Side-chain preferences of a nanobody directed at an SprT-like domain

The target is an SprT-like domain-containing protein from a Candidatus Aminicenantes bacterium, or possibly one domain of it.

Target sequence: MNQKQLERKVRYWQKKLKLDHWDISCALVGDKAIEGWGFSSVQTDYLNSHMKIKDPRFYEIPEHEKEEEFERAVIHELLHCHTAALRPRKAKGIVSDEEKCVVLLERAFYDLHKEIYE

The binder is a 119-residue nanobody, and both chains are numbered sequentially, without an antibody numbering scheme.

Starting binder sequence: QVQLQESGGGLVQAGGSLRLSCAASGIISPYNLMAWYRQTPGKQRERIAIIFMGGVTMYVDSVKGRFTISRDDAKNTMYLQMNSLIPEDTAVYYCNLVEFSSSGVSDFWGRGTQVTVSS

Predicted structure:
Amino acid sequence: MNQKQLERKVRYWQKKLKLDHWDISCALVGDKAIEGWGFSSVQTDYLNSHMKIKDPRFYEIPEHEKEEEFERAVIHELLHCHTAALRPRKAKGIVSDEEKCVVLLERAFYDLHKEIYE
Amino acid sequence: QVQLQESGGGLVQAGGSLRLSCAASGIISPYNLMAWYRQTPGKQRERIAIIFMGGVTMYVDSVKGRFTISRDDAKNTMYLQMNSLIPEDTAVYYCNLVEFSSSGVSDFWGRGTQVTVSS
């Protein structure tokens, strides 16, 4: 996996998630750069996001699962563009609830897309 | 508790059009997807169109290009515009809402509306 491959995947899913009007930048990062497999800084007022996706080499899972989990991580971080606009002004606890909702949304979206188109 | 009500079904000639509506009552999570299913007697209910929060849509091949799913979040209402109808589209059409929340996934169904396409 390299930066250009990540960019192609992000642009693919950005289109599928109807985020074409957003300015999305992304960086493929190493194991110590982020705690999870993905991170995003979303600015809903400016329709931009900067994403960091951990290189699948560092995912502590079986090799045959890494491609799917990489795709899910990209979708997950992009979904924050949709869910960030829905955040209440009181962020504690609610931010935790948002991540759980995004995990469930990402799983539903990926599974349905695969079932219908693949 | 959420309740779903479909409307707009009926009898139509082949080649015709119908527009189905699904109104959701109650407070729903903004993190959701909605779908249309259909069922003919003796067959399993099939999902034919999906719309996520944010407007992302998916269609099965048998309806792609003829059916359009849409939603109006201000009214909590989903629509299915059905064009170029054929007798094989005859079925009971069901509205489905899937909510995502901190307590997990909740699944709600309407009672269905009959669509009959005559040749």

The site on the target is a largely hydrophobic, helical surface that includes L17, T83, L86, C101, L104, L105, F109, L112 and I116, bordered by K18, E115 and a loop running from G93 to D97. All structures and effects on binding described here are computed, not measured. Each mutant is made from the baseline, the best design up to that point, and compared with it.

1. The predicted verdict on Y31->W + S102->N is greatly reduced binding. In the baseline, Y31 of CDR1 lies against target T83, L86, C101 and L105, while S102 of CDR3 contacts target D97 and hydrogen-bonds through its backbone to K100. Both replacements are larger and may not fit, but the mutant has no reliable pose in which to check this.

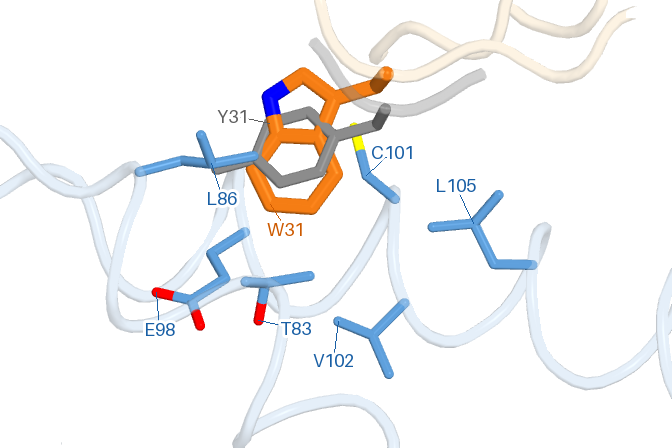
Y31->W near target T83, L86, C101 and L105, with the old side chain gray, the new one orange and target residues blue. Only one of the repeated predictions is pictured each time, with dashes for its possible hydrogen bonds; the description keeps to bonds found in a majority of the models.

2. The binder bearing L33->M + I50->L is expected to engage the target far less tightly than the baseline. L33 in CDR1 only grazes target A108 and L112, whereas I50 in CDR2 rests on L112. Both edits preserve hydrophobicity, so side-chain shape may matter here, although the model cannot place this mutant with confidence.

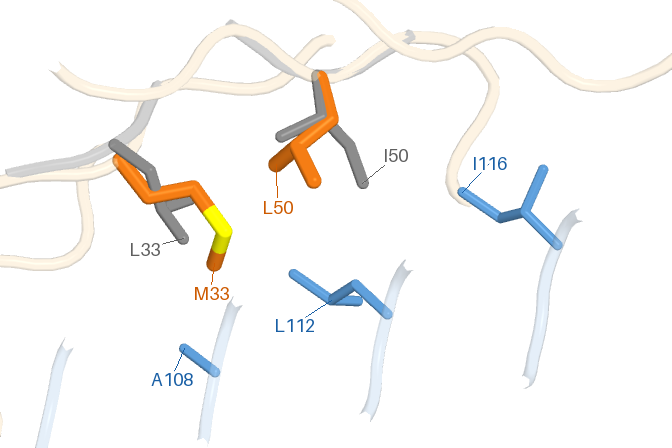
L33->M + I50->L laid onto the baseline pose, with target A108, L112 and I116.

3. With V98->R + V105->E, both in CDR3, the binder is a much stronger predicted hit and becomes the baseline. V98 had no steady contact and R98 just reaches target A108 and L112, while E105 gives up the valine's packing on target L104. Binder L33 and F52 gain contacts with target L105 and L79, respectively, as F100 loses A108 and S102 loses D97. The edited side chains touch too little to explain the gain, which may reflect a resettling of the loops.

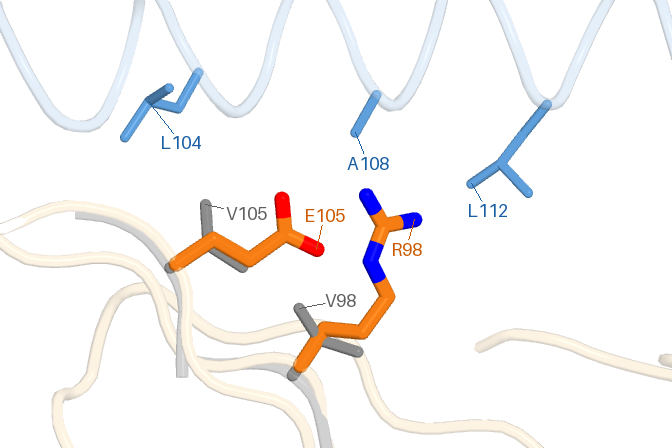
V98->R + V105->E beside target L104, A108 and L112.

4. Against the baseline, the P30->R + G104->S mutant loses heavily on predicted affinity. P30 in CDR1 leans on target L86, and G104 in CDR3 skims target L104. Proline restricts a backbone and glycine permits unusual turns, so either edit could reshape a loop, but no dependable pose emerges to show it.

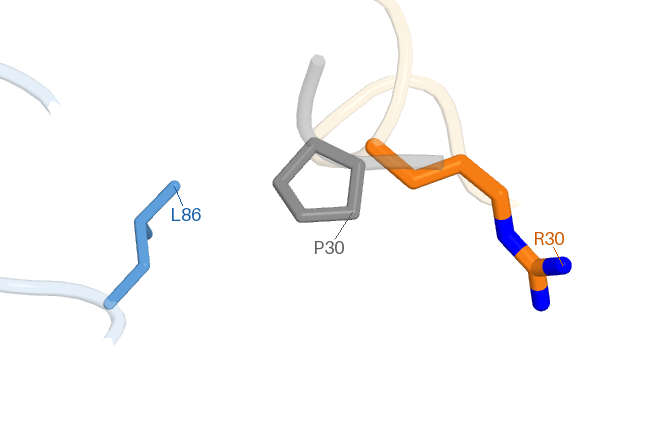
P30->R laid onto the baseline pose, next to target L86.

5. The binder is changed by Y59->V + E105->V, and what follows in the model is impaired binding. Position 59 in CDR2 remains at the fringe of target I116 and Y117. The restored V105 packs on target L104 again and binder F100 regains A108, but binder Y31 loses target L105. This exchange of contacts does not clearly account for the decline.

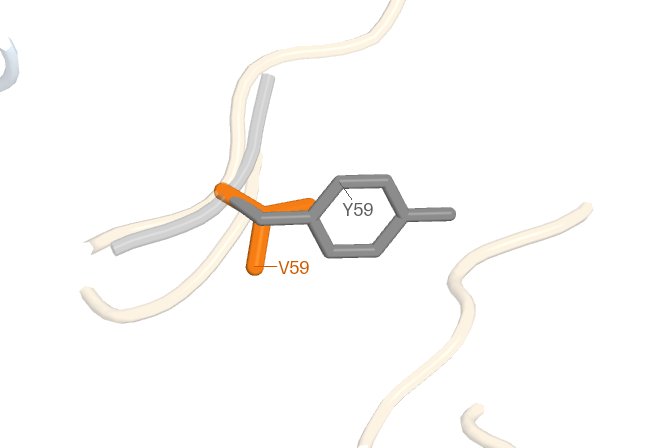
Y59->V, with no target residue close enough to be drawn.

6. With S101->W + G104->A, the binder is predicted to rank far below the baseline. S101 in CDR3 lightly touches target K100, C101 and L104; the much larger tryptophan keeps only a marginal contact with C101. Alanine, like the glycine, only brushes target L104. The added bulk buys no packing and may strain the loop.

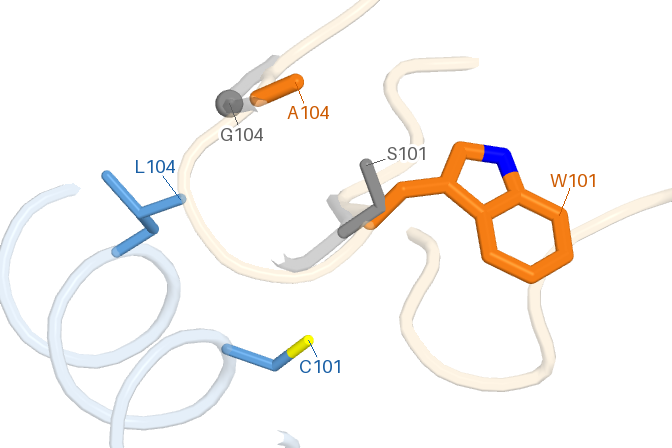
S101->W + G104->A beside target C101 and L104.

7. The computed verdict on I28->T + Y59->V is improved binding, and this mutant becomes the baseline. T28 in CDR1 comes just within reach of target I94, where isoleucine had no steady contact, and V59 now forms a backbone hydrogen bond to target Y117. Binder M53 gains target L105 and M58 gains L112 and H113, while binder L33 and F52 shed contacts. Y59->V also appeared in mutant 5, without this bond, so its effect seems to depend on the accompanying edit.

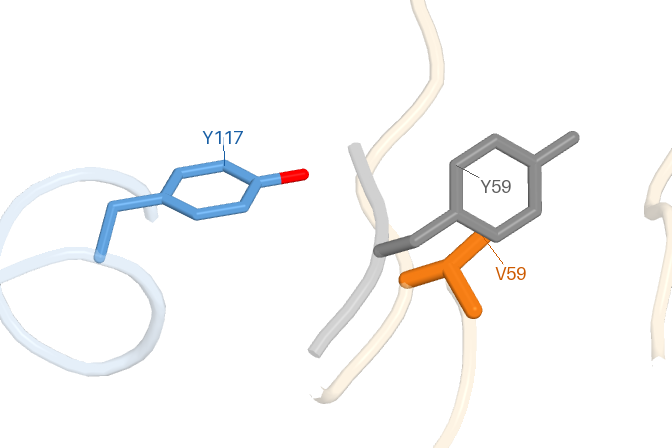
Y59->V beside target Y117.

8. The binder bearing V56->D + S102->A is modelled as engaging the target far less tightly, and has no convincing pose. V56 in CDR2 packs on target L17 and K18; aspartate might pair with the lysine but would bring charge against the leucine. S102, which now also shares a backbone hydrogen bond with target I94, loses its hydroxyl. Either change could be responsible.

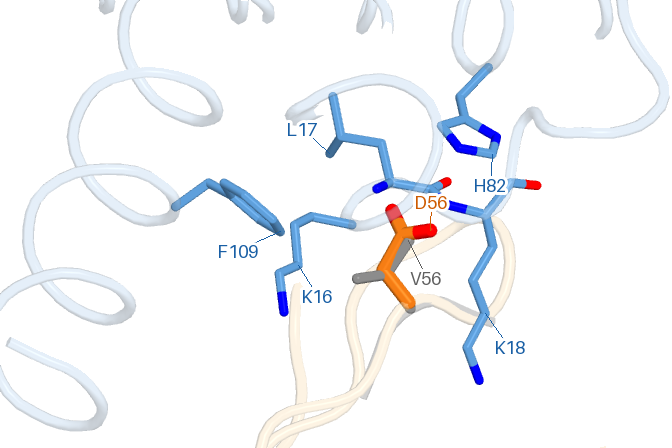
V56->D among target K16, L17, K18, H82 and F109.

9. With Y31->K + F52->W, the binder is a much weaker predicted hit. Baseline Y31 hydrogen-bonds to the backbone of target T83 and packs on T83, L86, V95, C101 and L105, while F52 in CDR2 meets target F109. Lysine would put a charge in mostly nonpolar surroundings and tryptophan may crowd its neighbors, though the mutant's pose is too uncertain to say.

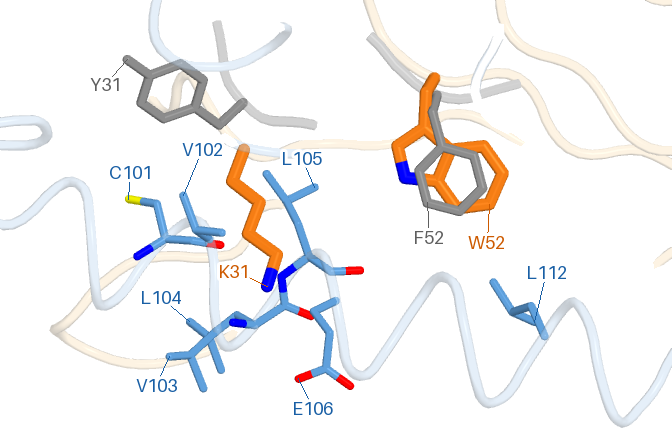
Y31->K + F52->W laid onto the baseline pose, with target C101 through E106 and L112.

10. Against the baseline, the F100->Y + S102->P mutant loses on computed affinity. Tyrosine keeps the packing of CDR3 residue F100 on target L104 and L105. Proline lies against target D97 and K100, but the hydrogen bonds to I94 and K100 disappear, as befits a residue with no backbone NH. Binder R47, M53 and V60 also lose packing, suggesting a wider loosening.

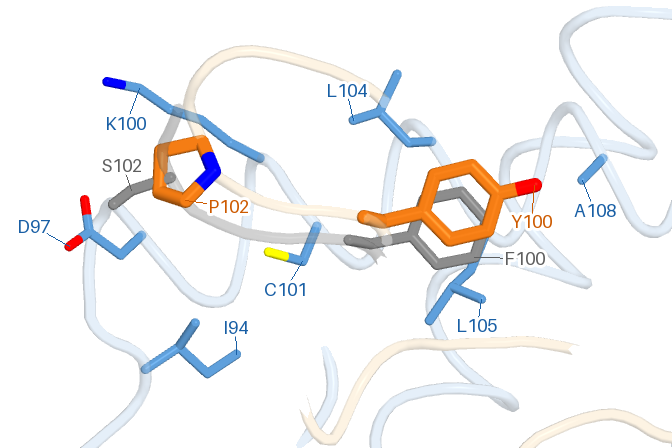
F100->Y + S102->P near target I94, D97, K100, L104 and L105.

11. The binder is changed by Y31->F + S102->Y, and a severe impairment of binding is predicted. Without the hydroxyl, F31 retains target T83, L86 and C101 but loses the hydrogen bond to T83 and the contacts with V95 and L105. Y102 keeps only its packing on target D97. The simultaneous loss of polar anchors in two loops plausibly explains the drop.

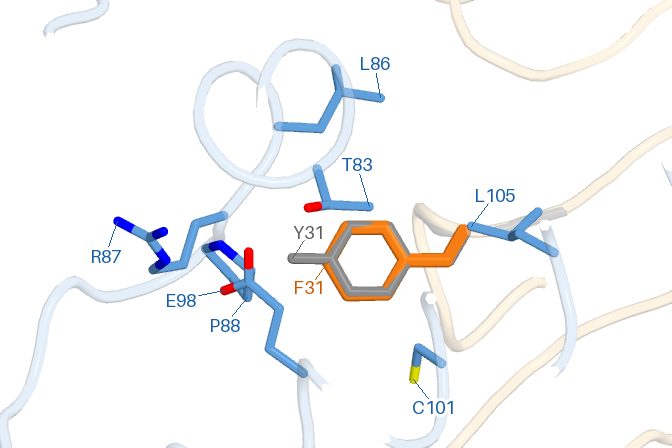
Y31->F near target T83, L86, C101 and L105.

12. With L33->S + G55->R, the binder likely ranks below the baseline in binding strength. Serine forfeits the leucine's light contact with target A108 and L112. In CDR2, G55 bonded to target K18 through its backbone; arginine instead bonds to the backbone of K18 and packs on H82. Binder Y31, F52 and E105 gain contacts, but V59 loses its bond to target Y117. More contacts need not mean a better fit.

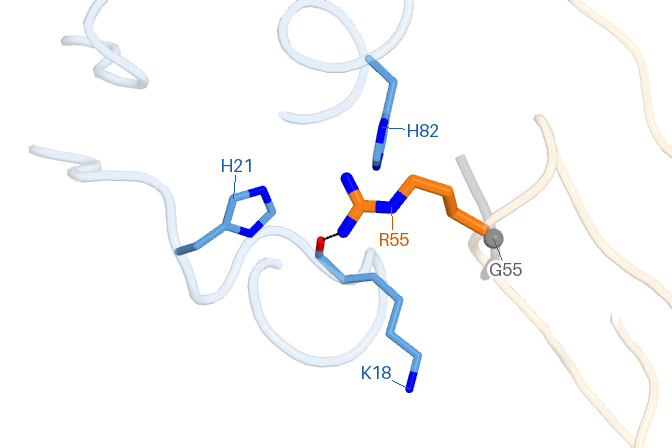
G55->R beside target K18, H21 and H82.

13. The modelled verdict on Y31->F + M53->F is sharply reduced binding. F53 in CDR2 covers the same target residues as methionine: H82, L86 and L105. F31 keeps most of the tyrosine's packing but again loses V95 and the hydrogen bond to target T83. The recurrence points to the hydroxyl, although a cost from the stiffer ring at 53 cannot be excluded.

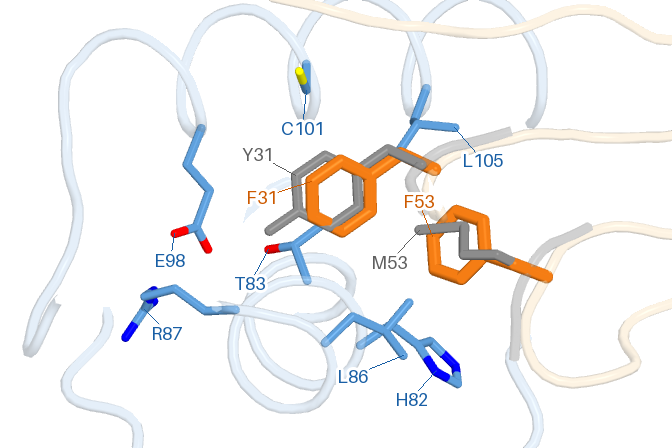
Y31->F + M53->F near target H82, T83, L86, C101 and L105.

14. The binder bearing Y31->M + F52->L is predicted to hold the target far less tightly than the baseline. M31 contacts target T83, E98 and C101, abandoning L86, V95, L105 and the hydrogen bond. L52 keeps target F109 and adds L105. The visible losses lie at position 31, where a flexible chain seems a poor substitute for a hydroxyl-bearing ring.

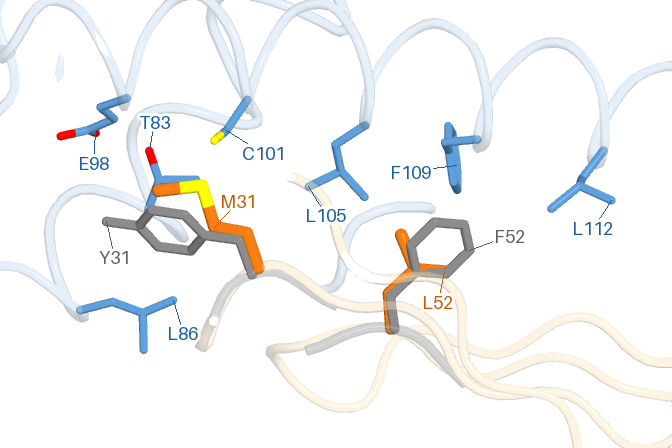
Y31->M + F52->L among target T83, L86, E98, C101, L105 and F109.

15. With S103->A + E105->V, the binder is a stronger predicted hit and becomes the baseline. A103 in CDR3 brushes target I94 as well as K100, which the serine already grazed. V105 packs on target L104, which glutamate hardly reached, while binder V60 loses target I116. Valine suits a leucine partner, but the same reversion was part of the unsuccessful mutant 5, so it cannot be credited alone.

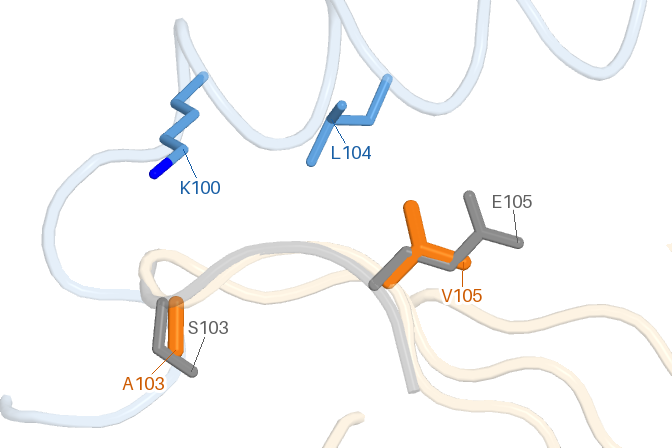
S103->A + E105->V beside target K100 and L104.

16. Against the baseline, the L33->Y + V59->A mutant loses on predicted affinity. Tyrosine turns a glancing contact with target L112 into packing, and binder F52 also gains L112. Alanine preserves the backbone bond to target Y117. However, binder S102 loses a hydrogen bond to the backbone of target S96, so local gains may come at the expense of CDR3.

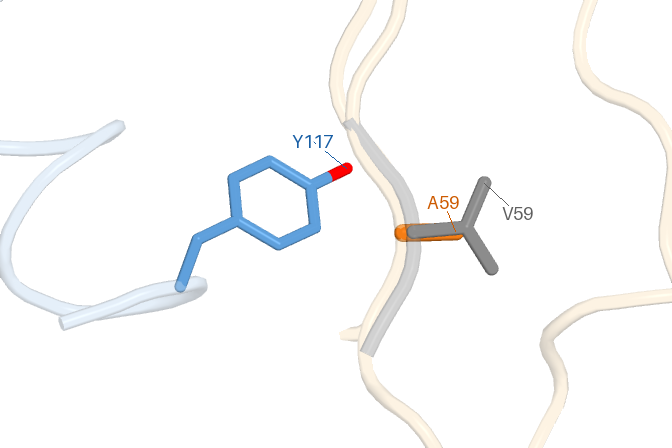
V59->A beside target Y117.

17. The binder is changed by S29->V + S102->L, and the expected consequence is a large impairment of binding. S29 in CDR1 is only marginally in contact with target V95. S102, by now, bonds through its side chain to the backbone of target I94, S96 and D97, and through its backbone to I94 and K100. Leucine cannot supply the side-chain bonds, a likely cause, though no trustworthy pose is obtained.

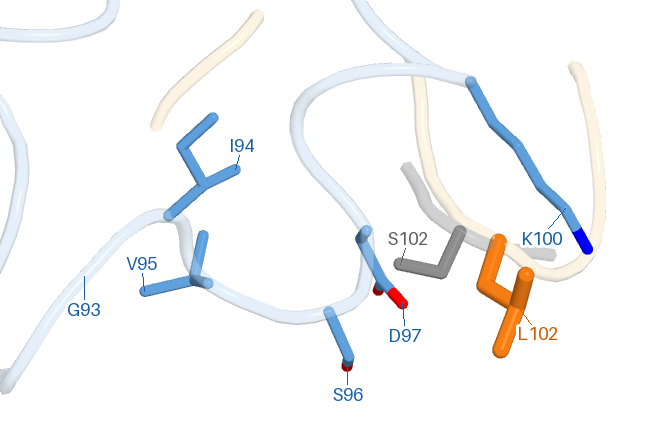
S102->L beside target G93 through D97 and K100.

The best design overall is mutant 15, which carries I28->T + Y59->V + V98->R + S103->A, with position 105 returned to valine. It is predicted to bind far better than the starting nanobody, and its interface is modelled with confidence.

Final binder sequence: QVQLQESGGGLVQAGGSLRLSCAASGITSPYNLMAWYRQTPGKQRERIAIIFMGGVTMVVDSVKGRFTISRDDAKNTMYLQMNSLIPEDTAVYYCNLREFSSAGVSDFWGRGTQVTVSS

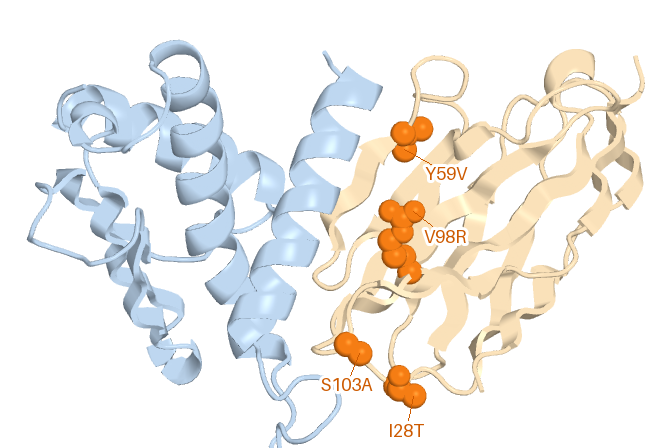
The final complex, with the target pale blue, the binder pale orange and side chains that differ from the start as orange spheres.

The predictions favor a hydrophobic binding face held by two hydroxyl-bearing residues. Binder Y31 packs among target T83, L86, V95 and C101 and bonds to the backbone of T83, while the small, polar S102 ties into the target's I94 to D97 loop. Every mutant replacing either fares worse, although each also carries a second edit.

Around these anchors, the modelled interface relies on nonpolar side chains: binder F100 and V105 on target L104, M53 on L86 and L105, F52 on F109, I50 on L112, V56 on L17, and M58 across F109 to Y117. At the edges, framework R47 forms a salt bridge with target E115, and the backbones of binder G55 and V59 bond to target K18 and Y117. The predicted gains come from paired edits at peripheral positions, with no single edit isolated as the cause. The predictions argue against losing either anchoring hydroxyl and, more tentatively, against placing charge at binder positions 31 or 56, enlarging S101 or G104, and replacing L33 or F52.